Biochemist: The target is an SCP2 domain-containing protein from Bacteroidota, possibly just one domain of it.

Target sequence: MAVDDLRNELAVKIKEIPPIEKKLKFQIDGEIMLIDGSGSENVMSAMDEEADCTITMSEDTYLKLQNKQIKPMIATLTGKLKVKGDLALARKLKELM

The starting design, a 72-residue minibinder: SPDTPITSEELQKIYKTLAKRHPDALKAVEDAANAADDQDAIALLTAFFKEMEKDVGGNVRRLTNLFKAFAQ

In silico complex, binder last:
């Protein structure tokens, strides 16, 4: 239920920004949210494929980031936020929260 | 390599090592977490890791670069 709300919010937000030019994958409590920005627009899917950047966290961590209750660098330092791949793409997290 | 961006896994390993050797490392992270904004948090973390240079070694510059990226 909460993850479905997250998917809907993210789907709206990715339409509001330019194509990210690469693939960004969120793994939140095992749920996959892939943002494919390699085309003319950002397209979201649940496809579990390799991405240029993969961001892994719990739903609780996501909500805390969204509510500014934890800073992204602190979440990364303490292991609550894991980033694999293109770290420059991870900065898009701020725009999507 | 000092030119290679630090990974989140490397950052975690560095932090865990510091926490084992310096129990007050949790205090430094807590202070950064309670800072007014990301810039202040980054300044505190940068100062902390520079103070721990002996244990962090050649990764201090890589850590500073990572923190700068998150501040922007």
């Amino acid at each position: 239920m909460a993850v479905d709300d997250l998917r809907n919010e993210l789907a709206v937000k990715i339409k509001e920004i330019p194509p990210i030019e690469k693939k960004l994958k969120f793994q939140i409590d095992g749920e996959i949210m892939l943002i494919d920005g390699s085309g003319s627009e950002n397209v979201m899917s649940a496809m579990d494929e390799e991405a240029d950047c993969t961001i892994t966290m719990s739903e609780d961590t996501y909500l805390k980031l969204q509510n500014k209750q934890i800073k992204p660098m602190i979440a990364t330092l303490t292991g609550k936020l894991k980033v694999k791949g293109d770290l420059a793409l991870a900065r898009k997290l701020k725009e999507l929260m | 390599s000092p030119d290679t961006p630090i990974t989140s896994e490397e950052l975690q390993k560095i932090y865990k090592t510091l926490a084992k050797r310096h129990p007050d490392a949790l205090k430094a992270v807590e202070d950064a977490a309670n800072a007014a904004d990301d810039q202040d948090a980054i300044a505190l973390l940068t100062a902390f890791f520079k103070e721990m240079e002996k244990d962090v070694g050649g990764n201090v510059r890589r850590l500073t670069n990572l923190f700068k990226a998150f501040a922007q």

What is the site like?

Structural biologist: It centres on a largely hydrophobic helical stretch of the target, P72 to T78, with V83 and L87 nearby and lysines K71 and K94 supplying positive charge. All structures and binding effects here are inferred by computation, not measured.

Biochemist: Trial 1 is A69V, in binder helix 4, where alanine only grazes target R91. Would the complex be more or less stable?

Structural biologist: About equally stable, by prediction. Valine rests against R91, but that contact seems to add little, so the starting design stays.

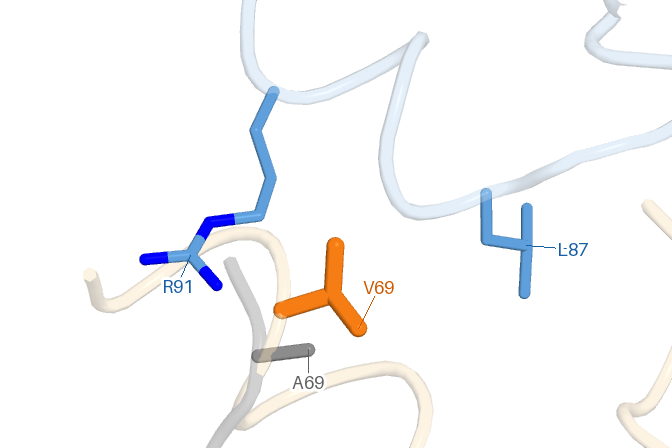
A69V near target L87 and R91, with the old side chain gray, the new one orange and target residues blue. Each close-up shows one of several predicted models, with close polar atoms joined by dashes; some don't hold up in repeat predictions, and the text doesn't count them.

Biochemist: Trial 2 is F67I, also in helix 4, where phenylalanine lies against target M73. Is it an upgrade?

Structural biologist: Yes, a large predicted upgrade, and it becomes the best design so far. Isoleucine keeps the M73 contact. Binder V29 and A33 leave the target, while binder N34 gains hydrogen bonds to the backbone of target Q69 and K71. The smaller side chain may let the helices settle more comfortably.

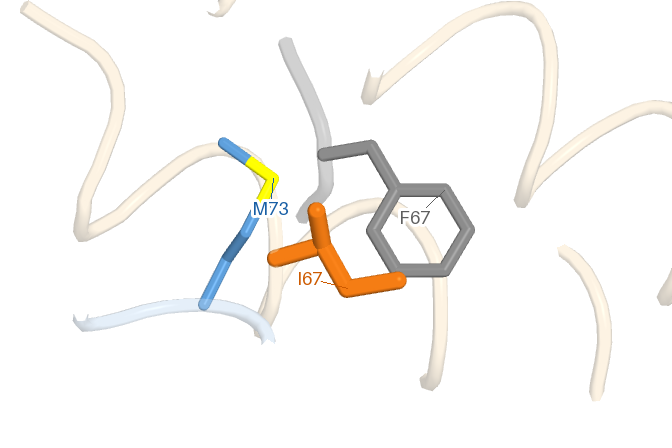
F67I beside target M73.

Biochemist: In trial 3, L11V shortens a helix 1 leucine that touches target T76 and L77. An improvement or a regression?

Structural biologist: A predicted regression. Valine keeps L77 but loses T76, probably for lack of reach, and binder N34 loses its hydrogen bonds to the target.

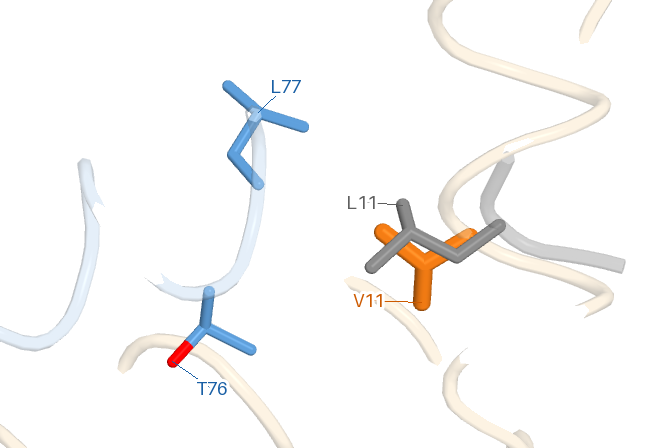
L11V with target T76 and L77.

Biochemist: Trial 4 is F70L. This helix 4 ring sits among target P72, M73, T76, L81, V83, A90 and L93. Is binding up, down or flat?

Structural biologist: Down, in the prediction. Leucine reaches only target M73, T76 and L87. It is still hydrophobic, but apparently too small to fill the ring's pocket.

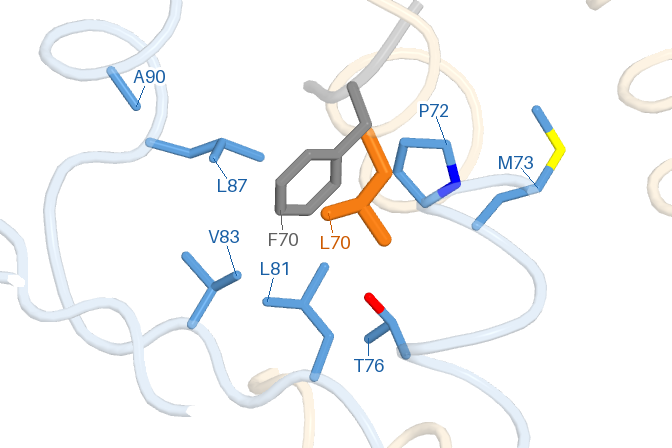
F70L among target P72, M73, T76, L81, V83, L87 and A90.

Biochemist: Trial 5, L66F, enlarges a helix 4 leucine resting on target T76 and L87. Does the complex become more or less stable?

Structural biologist: Less stable, as modelled. Phenylalanine keeps those partners and adds target M73, but the binder shifts, parting its L11 from target T76 and its Y15 from target T78. In this background, the shift may cost more than the ring gains.

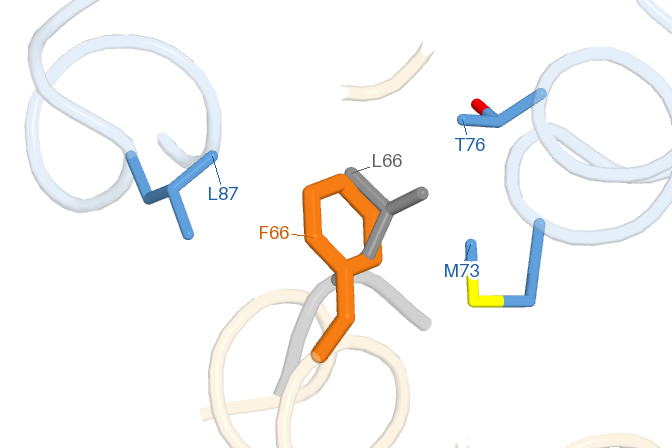
L66F with target M73, T76 and L87.

Biochemist: Trial 6 is F70W, back in the hydrophobic pocket around target P72, V83 and L93. Is that an upgrade?

Structural biologist: No, a large predicted downgrade. Tryptophan retains most pocket contacts and its backbone hydrogen-bonds to target K94, but it loses target T76, and binder N34 gives up its hydrogen bonds. The larger ring may fit only by disturbing the binder's seating.

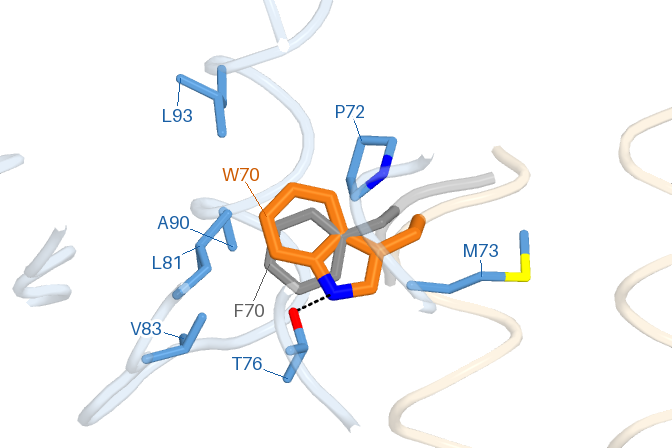
F70W among target P72, M73, T76, L81, V83, A90 and L93.

Biochemist: Trial 7 replaces the same pocket phenylalanine through F70I. Improvement or regression?

Structural biologist: A large regression in predicted binding. Isoleucine touches just target M73 and T76, and binder L66 loses its contacts too. Taken together, these replacements suggest that the pocket selects for phenylalanine's size and flat shape.

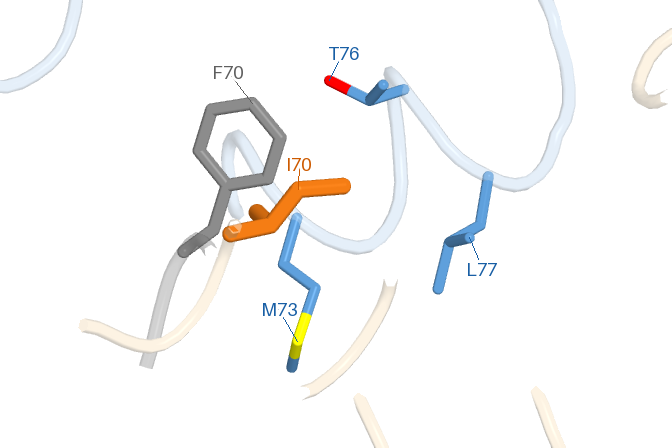
F70I near target M73, T76 and L77, with the old binder laid onto the new pose.

Biochemist: Trial 8 is L45Q, in helix 3, where leucine meets target M73 and I74. Up, down or flat?

Structural biologist: Predicted binding is far down. Glutamine meets the same residues, which probably buries a polar amide against groups that cannot satisfy its hydrogen bonds. The salt bridge from binder D38 to target K71 also disappears.

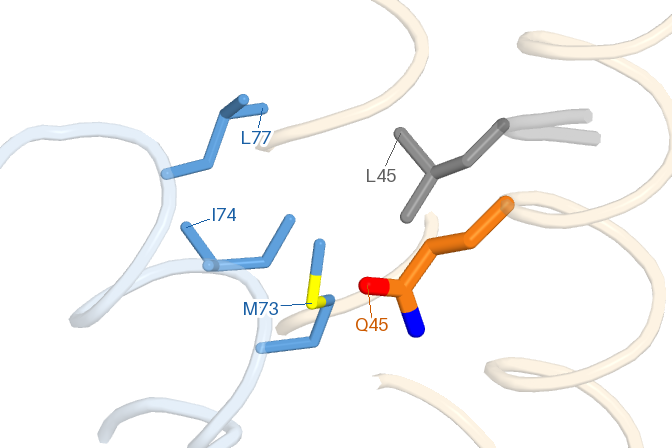
L45Q with target M73, I74 and L77.

Biochemist: Trial 9 is A71L, in the binder's tail, where alanine just brushes target M73. More stable or less?

Structural biologist: The modelled complex is much less stable. Leucine finds no lasting target contact, and binder A41 and L45 come away from M73. The added bulk may disrupt the neighbouring packing.

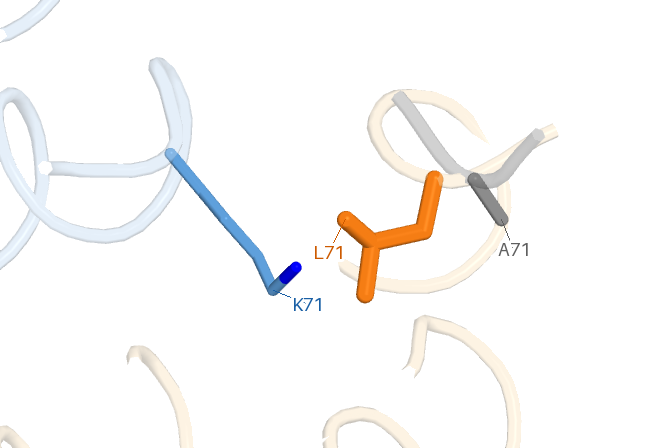
A71L and target K71, with the old binder laid onto the new pose.

Biochemist: In trial 10, D38A removes a helix 3 aspartate that pairs with target K71 and touches target M73. An upgrade?

Structural biologist: No, a predicted downgrade. Alanine hardly reaches M73 and cannot form a salt bridge, so the lost charge pairing is the likely cost.

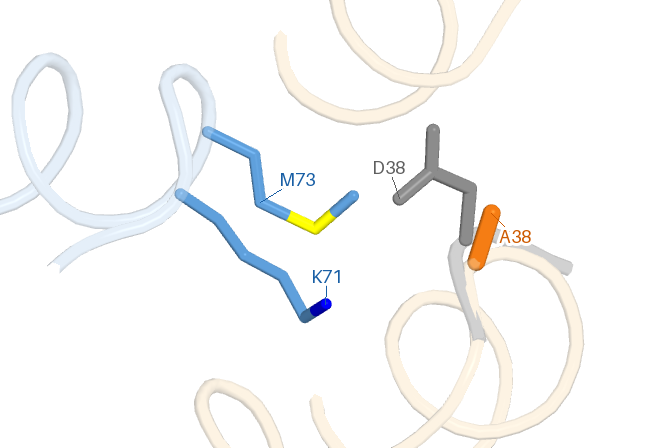
D38A beside target K71 and M73.

Biochemist: Trial 11 is N34Q, in helix 2. Asparagine hydrogen-bonds to the backbone of target Q69 and K71 and touches target I70 and I74. Improvement or regression?

Structural biologist: A predicted improvement, carried forward with F67I. Glutamine lies against I70 and K71 and keeps the bond to the K71 backbone. Its extra methylene may let the amide reach that backbone with less strain.

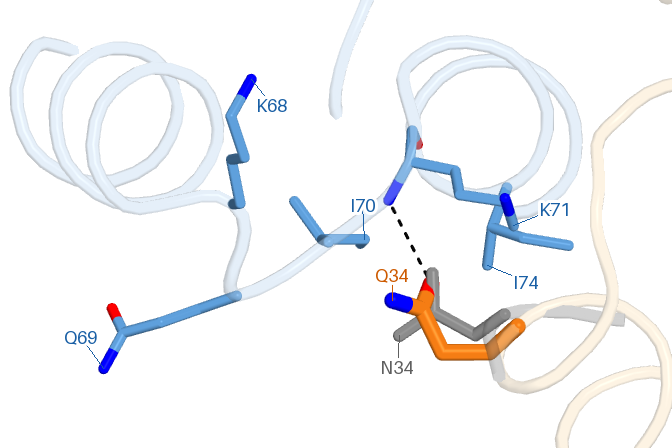
N34Q with target K68, Q69, I70, K71 and I74.

Biochemist: Trial 12 is Y15E, in helix 1, where tyrosine covers target L77 and T78. Which way does binding go?

Structural biologist: Down, by prediction. Glutamate only skims L77. A charged side chain is probably a poor substitute for a broad ring over this mostly nonpolar patch.

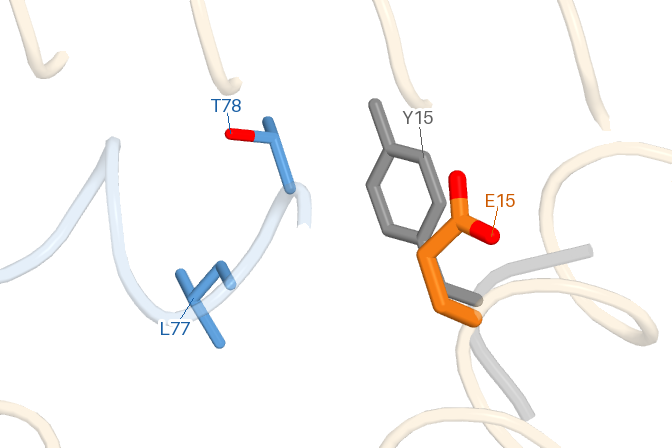
Y15E beside target L77 and T78.

Biochemist: Trial 13, L66M, changes the leucine on target T76 and L87. Would the complex gain or lose stability?

Structural biologist: It is predicted to be about equally stable, so leucine stays. Methionine keeps the same partners and seems to do the same hydrophobic job. Binder S8 gains a hydrogen bond to the target V83 backbone, without evident benefit.

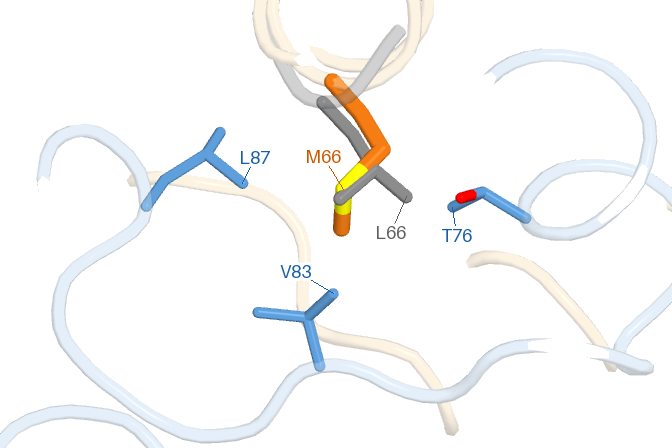
L66M with target T76, V83 and L87.

Biochemist: Trial 14 is E30S, in helix 2, where glutamate is in only marginal contact with target I74, L77 and T78. Is it an upgrade?

Structural biologist: No, a computed downgrade. Serine remains at the fringe of I74 and L77, and such faint contacts don't explain the result.

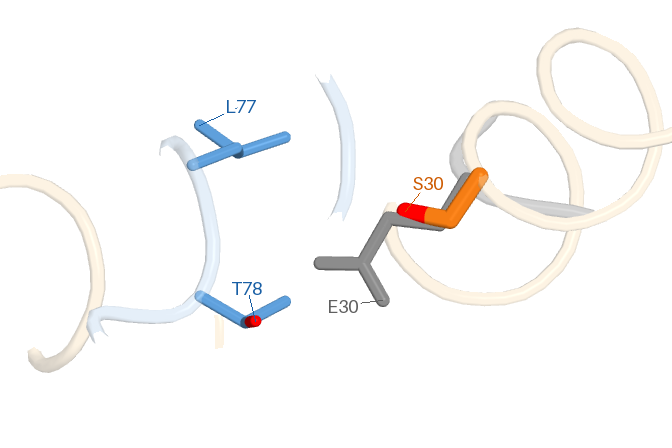
E30S near target L77 and T78.

Biochemist: Trial 15 is I6V, in the binder's opening loop, where isoleucine has no persistent target contact. Improvement or regression?

Structural biologist: An improvement in predicted binding, and the mutation joins the best design so far. Valine makes no lasting contact either. Binder S8 gains a hydrogen bond to the target V83 backbone and binder I67 reaches target L77, while binder F70 loses target L93. The benefit is presumably indirect.

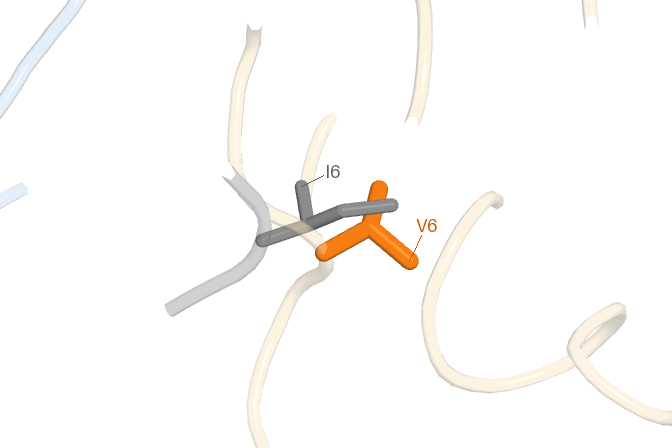
I6V, with no target residue close enough to be drawn.

Biochemist: Trial 16 puts L66F into this updated design, where leucine still touches target T76 and L87. Up, down or flat?

Structural biologist: Flat, as predicted here, and leucine stays. Phenylalanine holds the same partners, though binder L11 again loses target T76. This mutation hurt in trial 5, so its cost appears to depend on the surrounding sequence.

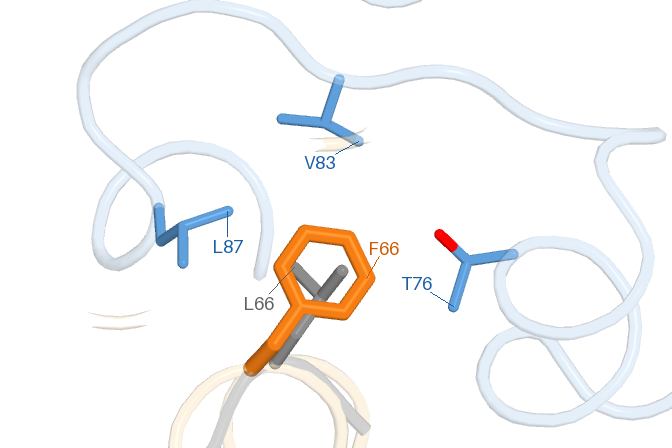
L66F with target T76, V83 and L87.

Biochemist: Trial 17 is I42Y, in helix 3, where isoleucine leans on target M73. Would the complex be more or less stable?

Structural biologist: More stable in the prediction, and the mutation is kept. Tyrosine stays on M73. Target K94 gains a salt bridge with binder D38 and a hydrogen bond to the backbone of binder F70, which also regains target L93. Some other packing is lost, but the ring may favor a seating that engages K94.

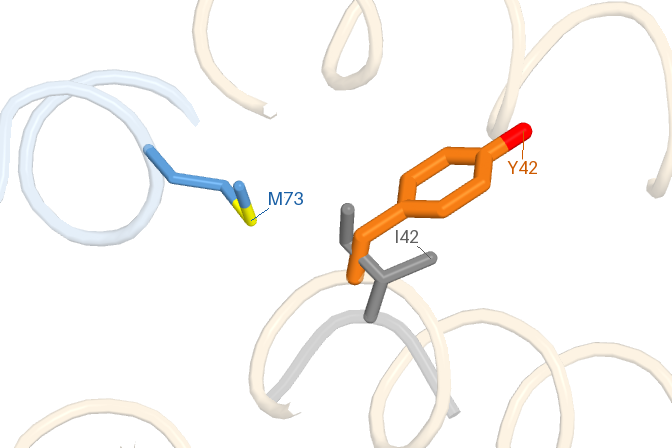
I42Y beside target M73.

Biochemist: Trial 18 is K68T, in helix 4, where lysine scarcely reaches target R91. An upgrade over the best design so far?

Structural biologist: No, a predicted downgrade. Threonine only grazes target M73, while binder Y42 and F70 lose M73 and binder L45 loses target L77. Beta-branched threonine suits helices less well than lysine and may unsettle this one.

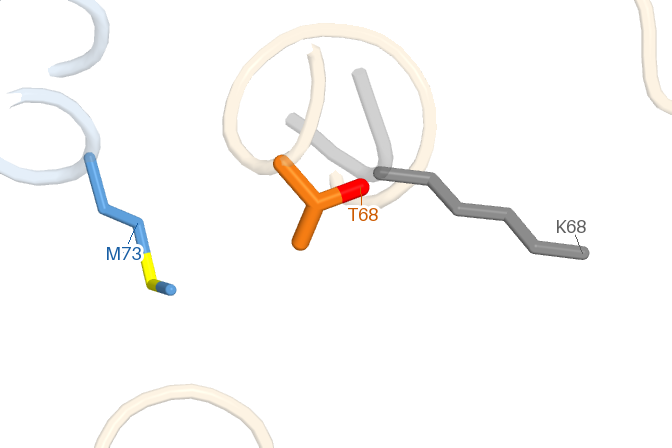
K68T near target M73.

Biochemist: Trial 19 tries E30S on the current design, with glutamate still at the edge of target I74, L77 and T78. Improvement or regression?

Structural biologist: Neither; predicted binding is on par, and glutamate stays. Serine again skims I74 and L77, so the contacts don't reveal why this differs from trial 14.

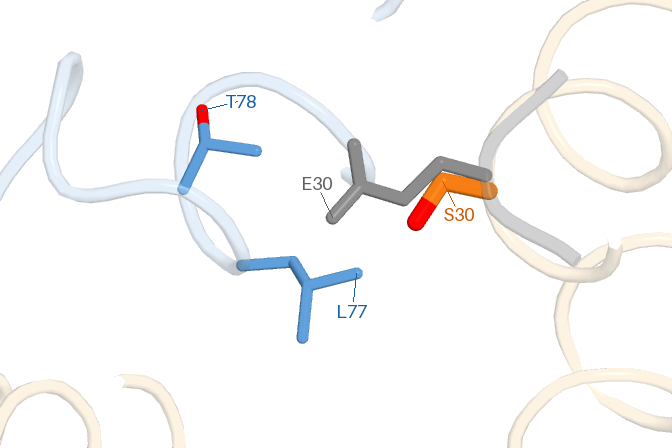
E30S beside target L77 and T78.

Biochemist: Which design is best overall?

Structural biologist: The one from trial 17, carrying I6V, N34Q, I42Y and F67I. It is predicted to bind far better than the start, with a confidently modelled interface.

Its sequence: SPDTPVTSEELQKIYKTLAKRHPDALKAVEDAAQAADDQDAYALLTAFFKEMEKDVGGNVRRLTNLIKAFAQ

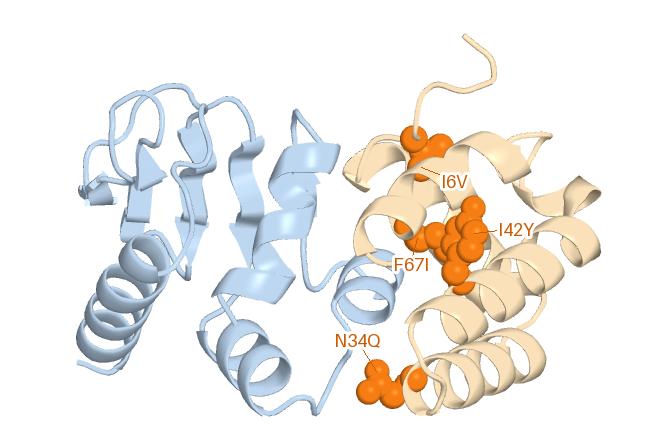
The whole final complex, with the target pale blue, the binder pale orange and side chains that differ from the start as orange spheres.

Biochemist: So what does this target want from a binder?

Structural biologist: The predictions favor closely fitted hydrophobic side chains. On the binder, that means phenylalanine at 70 for the pocket, and isoleucine at 67, tyrosine at 42 and leucine at 45 around target M73. Binder L11 and Y15 cover target T76 to T78, while leucine or methionine at binder position 66 meets target T76 and L87.

At the rim, they favor binder Q34 for hydrogen bonds to the target backbone and binder D38 for pairing with target K71 and K94. Away from close contact, they favor binder V6, K68 and A71. They argue against polar replacements at binder positions 15 and 45, shortening L11, removing the charge of D38, adding bulk at 71, and exchanging F70 for either a larger ring or a smaller aliphatic side chain.